# A helical minibinder against the strands and loops of a Kineococcus MarR regulator

The chemical problem at this site was how to fit a helical binder against a mixed surface of strands and loops. Prolines, glycines and aliphatic side chains offered nonpolar contact, but they lay beside a tyrosine and charged arginines, which are costly to cover without suitable partners. The target was a DNA-binding MarR family transcriptional regulator from Kineococcus.

Target sequence: MSAPVPAVPAAPAPGVSVGLLDRLRAAALLQSAVAEALRDGDLTPDRWRCLAQVARQPGASMSDLVETLVMAPATASRAVDGLVDQGLVYRGLDPADRRRVVLRASAEGRRLLAALEERLAGL

Starting minibinder: SIRDLTDEEIERAKAVLEEEVKPVSAIIIALTARQKAVEAAGGGSPAGKAELAEIQALKQEAFYEWFDIMEPVEAYQREQRRRRRARGQ

Co-folded model of the target and the binder:
């Protein structure tokens, strides 16, 4: 029976700790940059995220959206309600299950995304 | 313009679009049934996951077309609601 190999690592390599902290900083800076780019427009960051995802996934339900964006359900619901009120998203009833609401970006919503895409491209 | 159409013209235009959408609705219904069958048979396997991804892609294409047809139907329905309210009914 051989002696166990020591499993006690030295202090974490700088790359491990610094790498995660750098990613967290980059995420926070990106979120701030997105919010700033959207400040004068018609969309909050949450509404922009929902509109962009709905445009990529016609027929997404609310639960599809929540799961894909990793967004709190109440937050997603408020964002989608706002988008519908703005005429940027349509609701429809799923022909396969009329209890299930499905979403699609309107033509106006798609035009707004295209206009924002240029402003957001430098991020 | 929708505002210029008679009630009868609106109903005819809606009926045409509602007939046009039926094949697309049937595709969505069939793909949804297929999705449920794969999920019930163990959709977590590599083969099951691959099939679910394919079904999702096909459903997205079908919903894209479905909404293109149904968006004008919603516009007609909004005008019909506006007319009913204007009549005080």
């Amino acid at each position: 029976m051989s002696a166990p190999v020591p499993a006690v690592p030295a202090a974490p390599a700088p790359g491990v700790s610094v790498g995660l902290l750098d990613r967290l900083r980059a995420a926070a800076l990106l979120q701030s940059a997105v919010a700033e780019a959207l400040r004068d427009g018609d969309l909050t960051p949450d509404r922009w995220r929902c509109l962009a995802q709905v445009a990529r996934q016609p027929g997404a339900s609310m639960s599809d959206l929540v799961e894909t964006l990793v967004m709190a359900p109440a937050t997603a619901s408020r964002a989608v309600d706002g988008l519908v009120d703005q005429g940027l998203v349509y609701r429809g009833l799923d022909p396969a299950d009329r209890r299930r609401v499905v979403l699609r970006a309107s033509a106006e919503g798609r035009r707004l995304l295209a206009a924002l895409e240029e402003r957001l491209a430098g991020l | 313009s929708i505002r210029d159409l008679t009630d009868e013209e609106i109903e005819r235009a809606k009926a045409v679009l509602e007939e046009e959408v039926k094949p697309v609705s049937a595709i969505i219904i069939a793909l949804t049934a297929r999705q449920k069958a794969v999920e019930a048979a163990g959709g977590g396997s590599p083969a099951g996951k691959a099939e679910l991804a394919e079904i999702q892609a096909l459903k997205q294409e079908a919903f894209y077309e479905w909404f293109d047809i149904m968006e004008p139907v919603e516009a007609y329905q909004r005008e019909q609601r506006r007319r009913r309210r204007a009549r005080g009914q």

All structures and binding outcomes here came from computational prediction, and none was measured.

At the start, the binder's first helix laid S25, I28, I29 and T32 against the target loop carrying P95 and A96. On the second helix, Q60, F63 and Y64 met the target's Q57–G59 loop, and F63 and W66 also reached P95. Further along, binder F67 rested on the target strand V102–R104, D68 formed a salt bridge with target R104, and E71 hydrogen-bonded to target Y90. Each step changed the running best and was compared with it.

## The middle of the interface

Step 1, S25→A/F67→Y, was expected to reduce affinity sharply. Binder S25 had touched target P95 and F67 had covered V102, L103 and R104, but the variant could not be placed on the target with confidence. One change removed a hydroxyl and the other added one to a packed ring, and this step could not separate their effects.

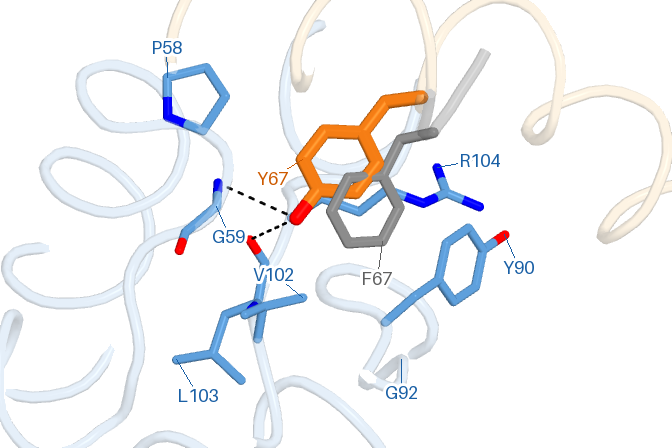
Binder F67→Y near target V102, L103 and R104, with the old side chain gray, the new one orange and target residues blue. These views use one predicted model apiece and draw its polar contacts as dashes; some don't hold up in repeat predictions, and the text doesn't count them.

With Q60→W/W66→F in step 2, predicted affinity decreased. The tryptophan at 60 reached target P58 as well as Q57, and the smaller ring at 66 still met P95, but binder F63 lost target V102. Resizing the side chains on either side of F63 may have disturbed its seating, although neither change was tested alone.

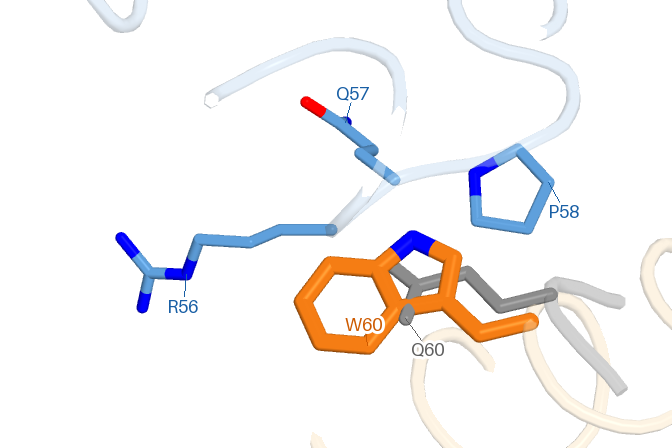
Binder Q60→W beside target R56, Q57 and P58.

## Helix 2 along the target strands

Step 3 made E74→W, and the design was predicted to bind more tightly. The glutamate had only grazed target R91, whereas the tryptophan lay against Y90, G92 and R104. A broad indole plausibly suited this patch, where a glycine left the strand surface open. The binder also shifted: F67 gained target P58 and G59, F63 lost G59 and V102, and E71 gave up its hydrogen bond to Y90 while gaining contact with S106. W74 was carried forward.

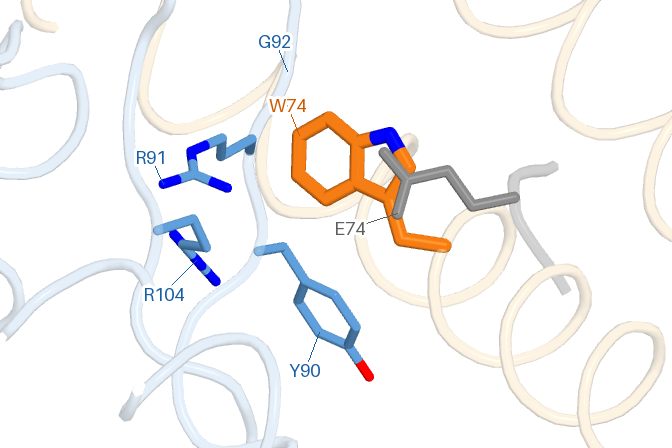
Binder E74→W with target Y90, R91, G92 and R104.

In step 4, E71→Q caused a large drop in predicted affinity. In the shifted pose, binder E71 had packed on target Y90 and S106, formed salt bridges with R104 and R110, and hydrogen-bonded to the backbone of A107. Glutamine only packed on Y90 and R104, while binder W74 lost R104 and F67 lost P58. The amide probably gave up the charge pairing without offering anything in exchange.

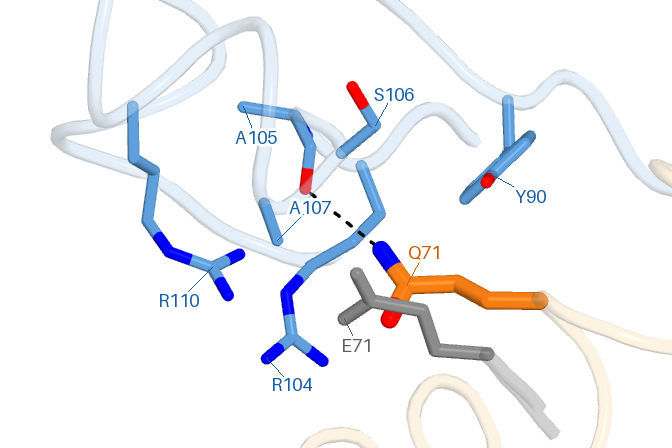
Binder E71→Q among target Y90, R104, S106, A107 and R110.

The pair in step 5, I28→L/A75→L, was predicted to bind more weakly. Leucine at 28 kept target P95, and leucine at 75 turned a marginal contact with Y90 into packing. Elsewhere, however, binder F63 lost P95, F67 lost P58 and E71 lost S106. The added contact at the edge may have come at the expense of the central fit.

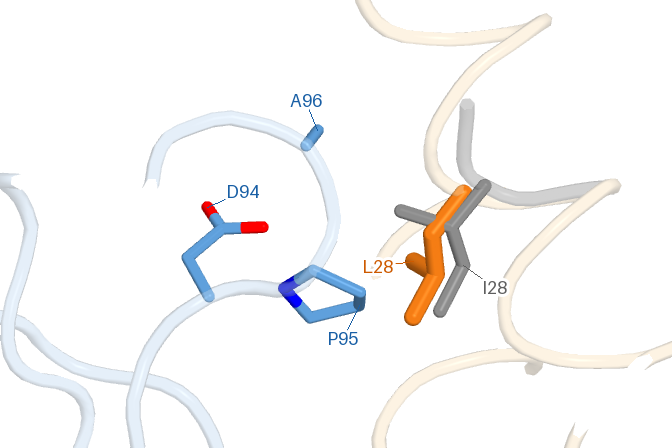
Binder I28→L next to target D94, P95 and A96.

Step 6, E71→S, was expected to reduce affinity. Serine retained only the contact with target Y90, and again binder F67 lost P58 and W74 lost R104. A short polar side chain presumably could neither pair with the arginines nor cover much of the tyrosine. The contacts did not explain why it cost less than glutamine.

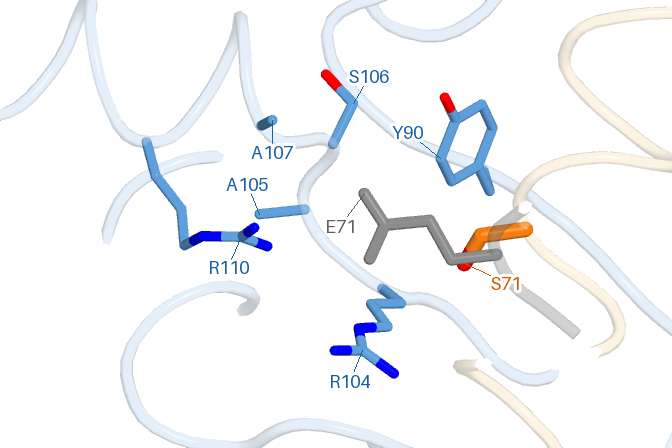
Binder E71→S with target Y90, R104 and R110.

Predicted affinity fell steeply in step 7, F67→Y/E71→K. No reliable binding pose remained to replace the packing of binder F67 and the salt bridges of E71. Lysine would bring a positive charge toward target R104 and R110, but the tyrosine had also been present in step 1, so repulsion could not be singled out.

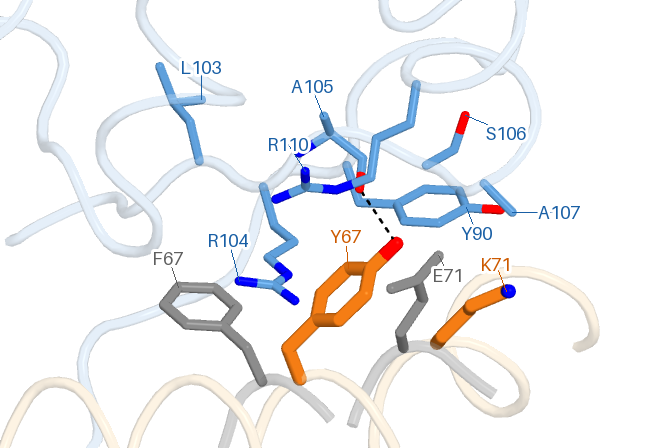
Binder F67→Y/E71→K near target Y90, L103, R104 and R110.

## Contacts around target P95, R104 and Y90

Step 8 combined F63→H/D68→P and was predicted to bind much more weakly. Histidine did not hold the contact that binder F63 had made with target P95, and proline scarcely reached R104, the salt-bridge partner of D68. Binder Y64, F67 and E71 lost packing too. A more polar ring and a proline within a helix were both plausible causes.

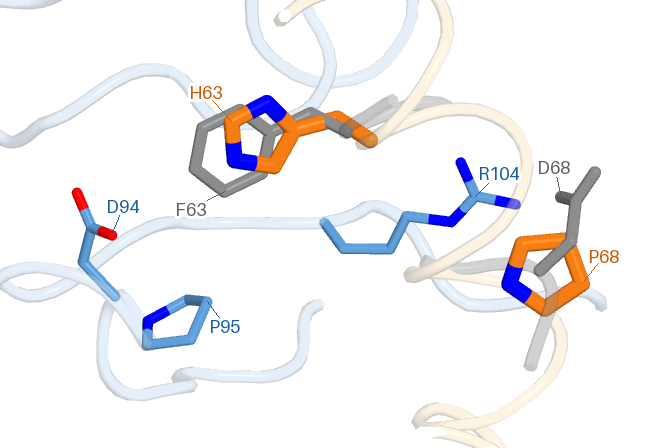
Binder F63→H/D68→P with target D94, P95 and R104.

F63→I alone, in step 9, was expected to reduce affinity greatly. Isoleucine made no lasting contact with the target, leaving P95 without this partner, and binder E71 lost S106. Since isoleucine is also hydrophobic, the position probably needed the reach and flat face of the phenyl ring.

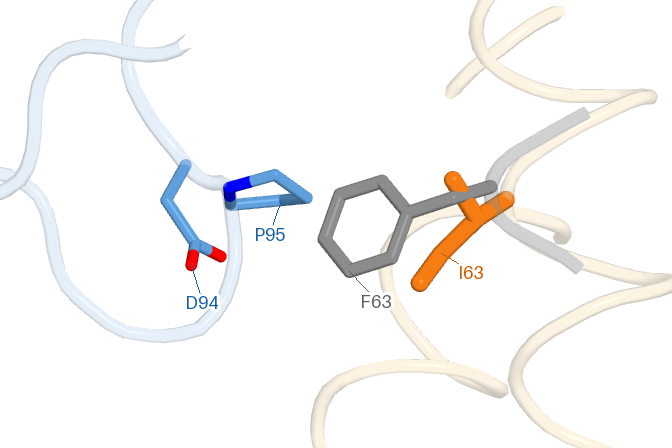
Binder F63→I beside target D94 and P95.

Step 10, D68→E, left predicted affinity essentially unchanged. The longer acid kept the salt bridge with target R104. Binder F63 gained target D94, while Y64 lost P58 and F67 lost L103. Either carboxylate apparently served, and the running best kept aspartate.

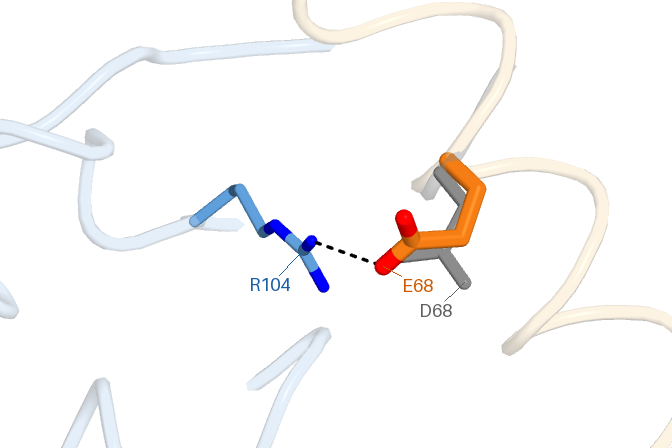
Binder D68→E with target R104.

With E71→I in step 11, predicted affinity increased. Isoleucine packed only on target Y90, giving up the glutamate's salt bridges, its hydrogen bond and its contact with S106. Binder Q60 regained target Q57 and F63 regained G59 and V102, while F67 lost P58 and G59 and W74 lost Y90. Unlike glutamine or serine, isoleucine offered a substantial nonpolar surface to the tyrosine ring, which, with the reseating of F63, may have outweighed the lost polar contacts. I71 joined W74 in the running best.

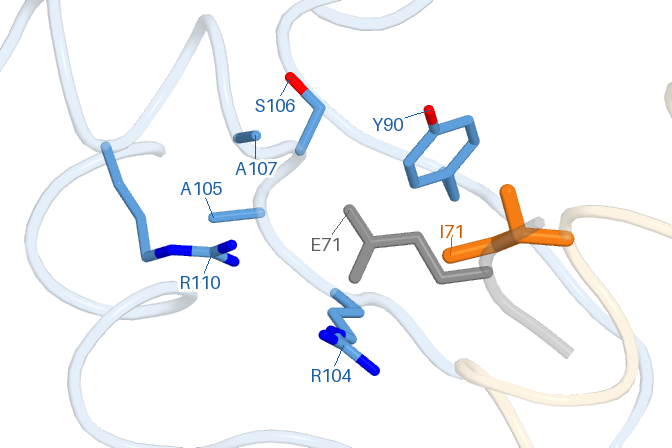
Binder E71→I among target Y90, R104, S106 and R110.

Step 12, S25→G/Y64→T, was expected to enhance affinity. Glycine at 25 barely reached target P95, where serine had packed. Threonine at 64 dropped the tyrosine's contact with target P58 but kept the packing and backbone hydrogen bond with R104, and binder F67 gained G92. Smaller side chains may have let the binder settle against the strands, though the credit could not be divided. Both changes were carried forward.

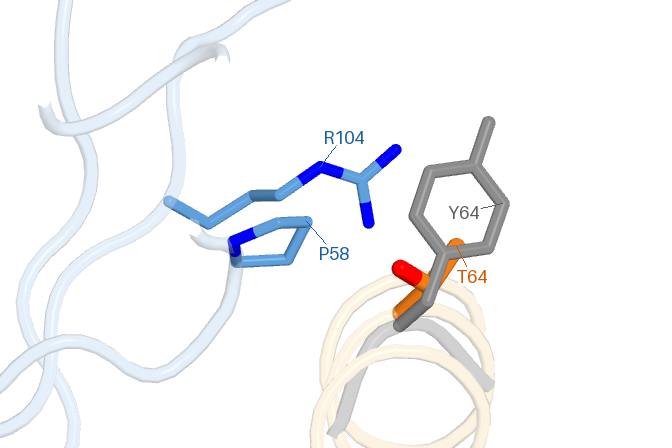
Binder Y64→T with target P58 and R104.

## The hydrophobic face of the binder

After F63→L/F67→L in step 13, the design was predicted to bind far more weakly. Binder F63 had covered target G59, P95 and V102, and F67 had spanned both strands, Y90–G92 and V102–R104. With leucines there, no dependable pose emerged. The pair kept its hydrophobicity, so the loss of ring size and shape was the likely problem.

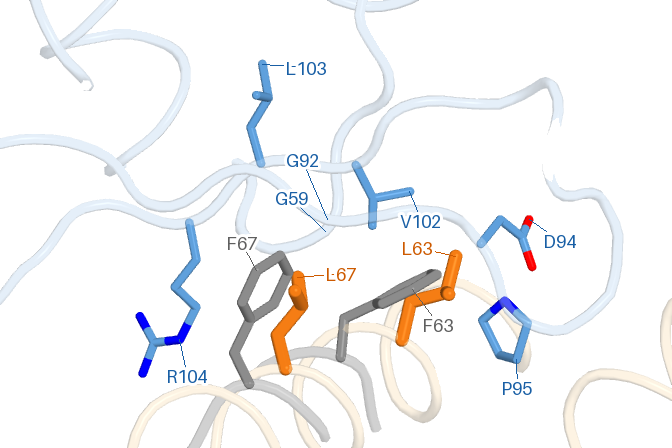
Binder F63→L/F67→L with target G59, G92, P95, V102, L103 and R104.

Step 14, I28→M/I71→A, brought a large decrease in predicted affinity. Methionine still touched target P95 and alanine still touched Y90. Binder F63 gained D94 and W74 regained Y90, but Q60 lost Q57 and P58, and F63 lost G59. Alanine may have been too small to support the helix over the tyrosine, although the methionine could also have contributed.

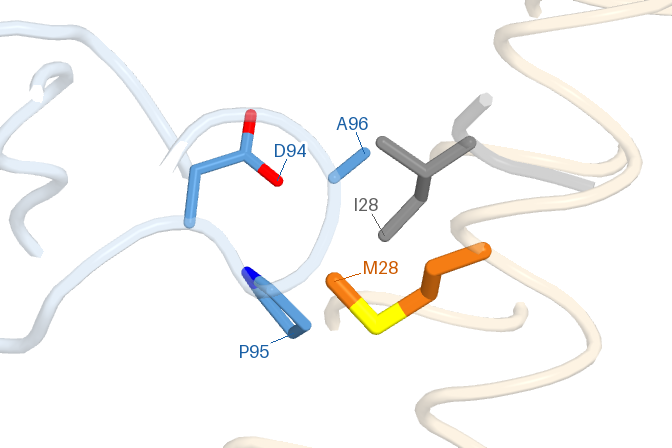
Binder I28→M near target D94, P95 and A96.

Step 15 made F67→Y by itself, which was expected to reduce affinity severely. The phenylalanine had been seated across both target strands, and the tyrosine variant had no credible pose. Its hydroxyl probably crowded the strands or was buried without a hydrogen-bond partner. This suggested that the same change could have accounted for much of the loss in steps 1 and 7.

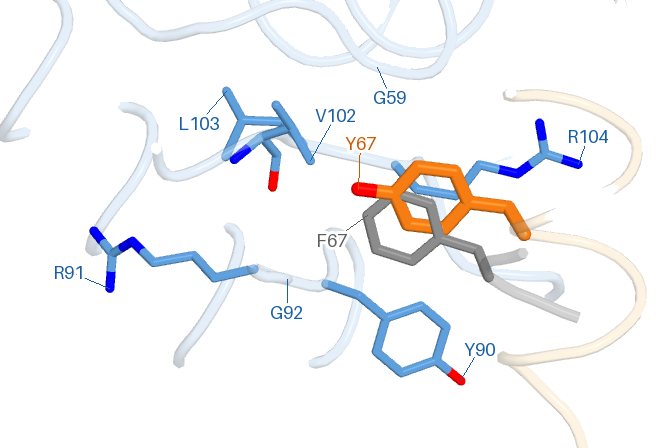
Binder F67→Y among target Y90, R91, G92, V102, L103 and R104.

## The binder loop and the edge of helix 2

G43→P, in step 16, made no appreciable difference to predicted affinity. Neither residue made a persistent contact with the target from this binder loop, which apparently tolerated the stiffer backbone. Glycine stayed.

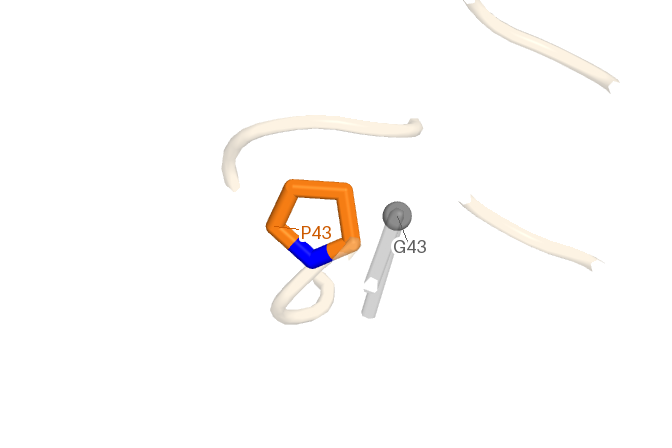
Binder G43→P, with no target residue close enough to be drawn.

Predicted affinity also held level in step 17, A62→E/T64→N. Position 62 made no stable target contact with either side chain. Asparagine at 64 kept the backbone hydrogen bond to target R104, added another hydrogen bond to it and touched P58, but the threonine's packing on R104 disappeared and binder F67 lost G92. Gains and losses may have cancelled, and neither change was kept.

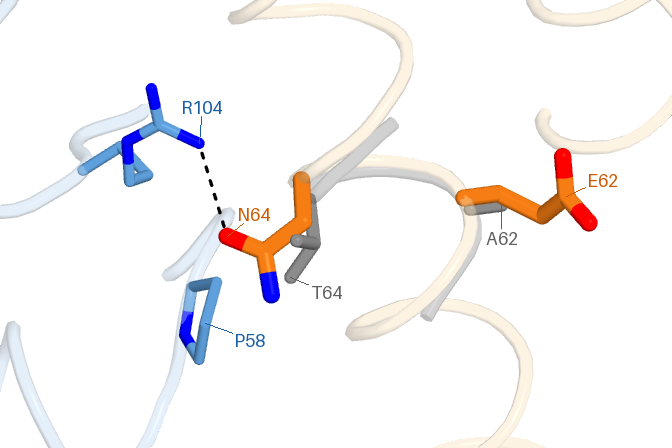
Binder A62→E/T64→N with target P58 and R104.

## What this target wants from a binder

The best design overall came from step 12 and carried S25→G/Y64→T/E71→I/E74→W. It was predicted to bind much more tightly than the starting minibinder, with a confidently modelled interface.

Final sequence: SIRDLTDEEIERAKAVLEEEVKPVGAIIIALTARQKAVEAAGGGSPAGKAELAEIQALKQEAFTEWFDIMIPVWAYQREQRRRRRARGQ

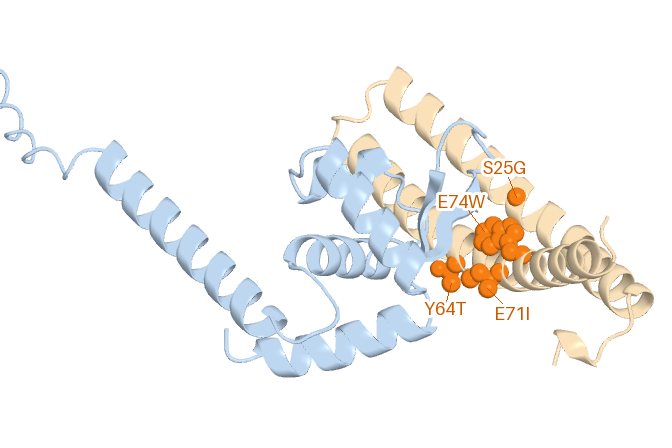
The final complex, with the target pale blue, the binder pale orange and side chains that differ from the start shown as orange spheres.

The predictions favored a nonpolar core built on two binder phenylalanines, F63 against target G59, P95 and V102, and F67 across both strands. Beyond them, they favored a bulky aliphatic isoleucine at 71 on target Y90 and a tryptophan at 74 over R91 and G92. Binder I28, I29, T32 and W66 covered the target's P95–A96 loop and Q60 met Q57 and P58, though none of these was changed in isolation.

Target R104 was paired with an acid at binder position 68, where aspartate and glutamate did equally well. It also made a backbone hydrogen bond with position 64, which accepted threonine or asparagine. Threonine's predicted benefit was seen only together with glycine at 25.

The clearest things to avoid, by these predictions, were tyrosine at 67, isoleucine at 63, leucines in place of both rings, and glutamine or serine at 71. Proline at 68 and lysine or alanine at 71 were suspect, but appeared only alongside other changes. Extra contacts at the rim were no guarantee of higher predicted affinity, especially when the central rings lost part of their footing.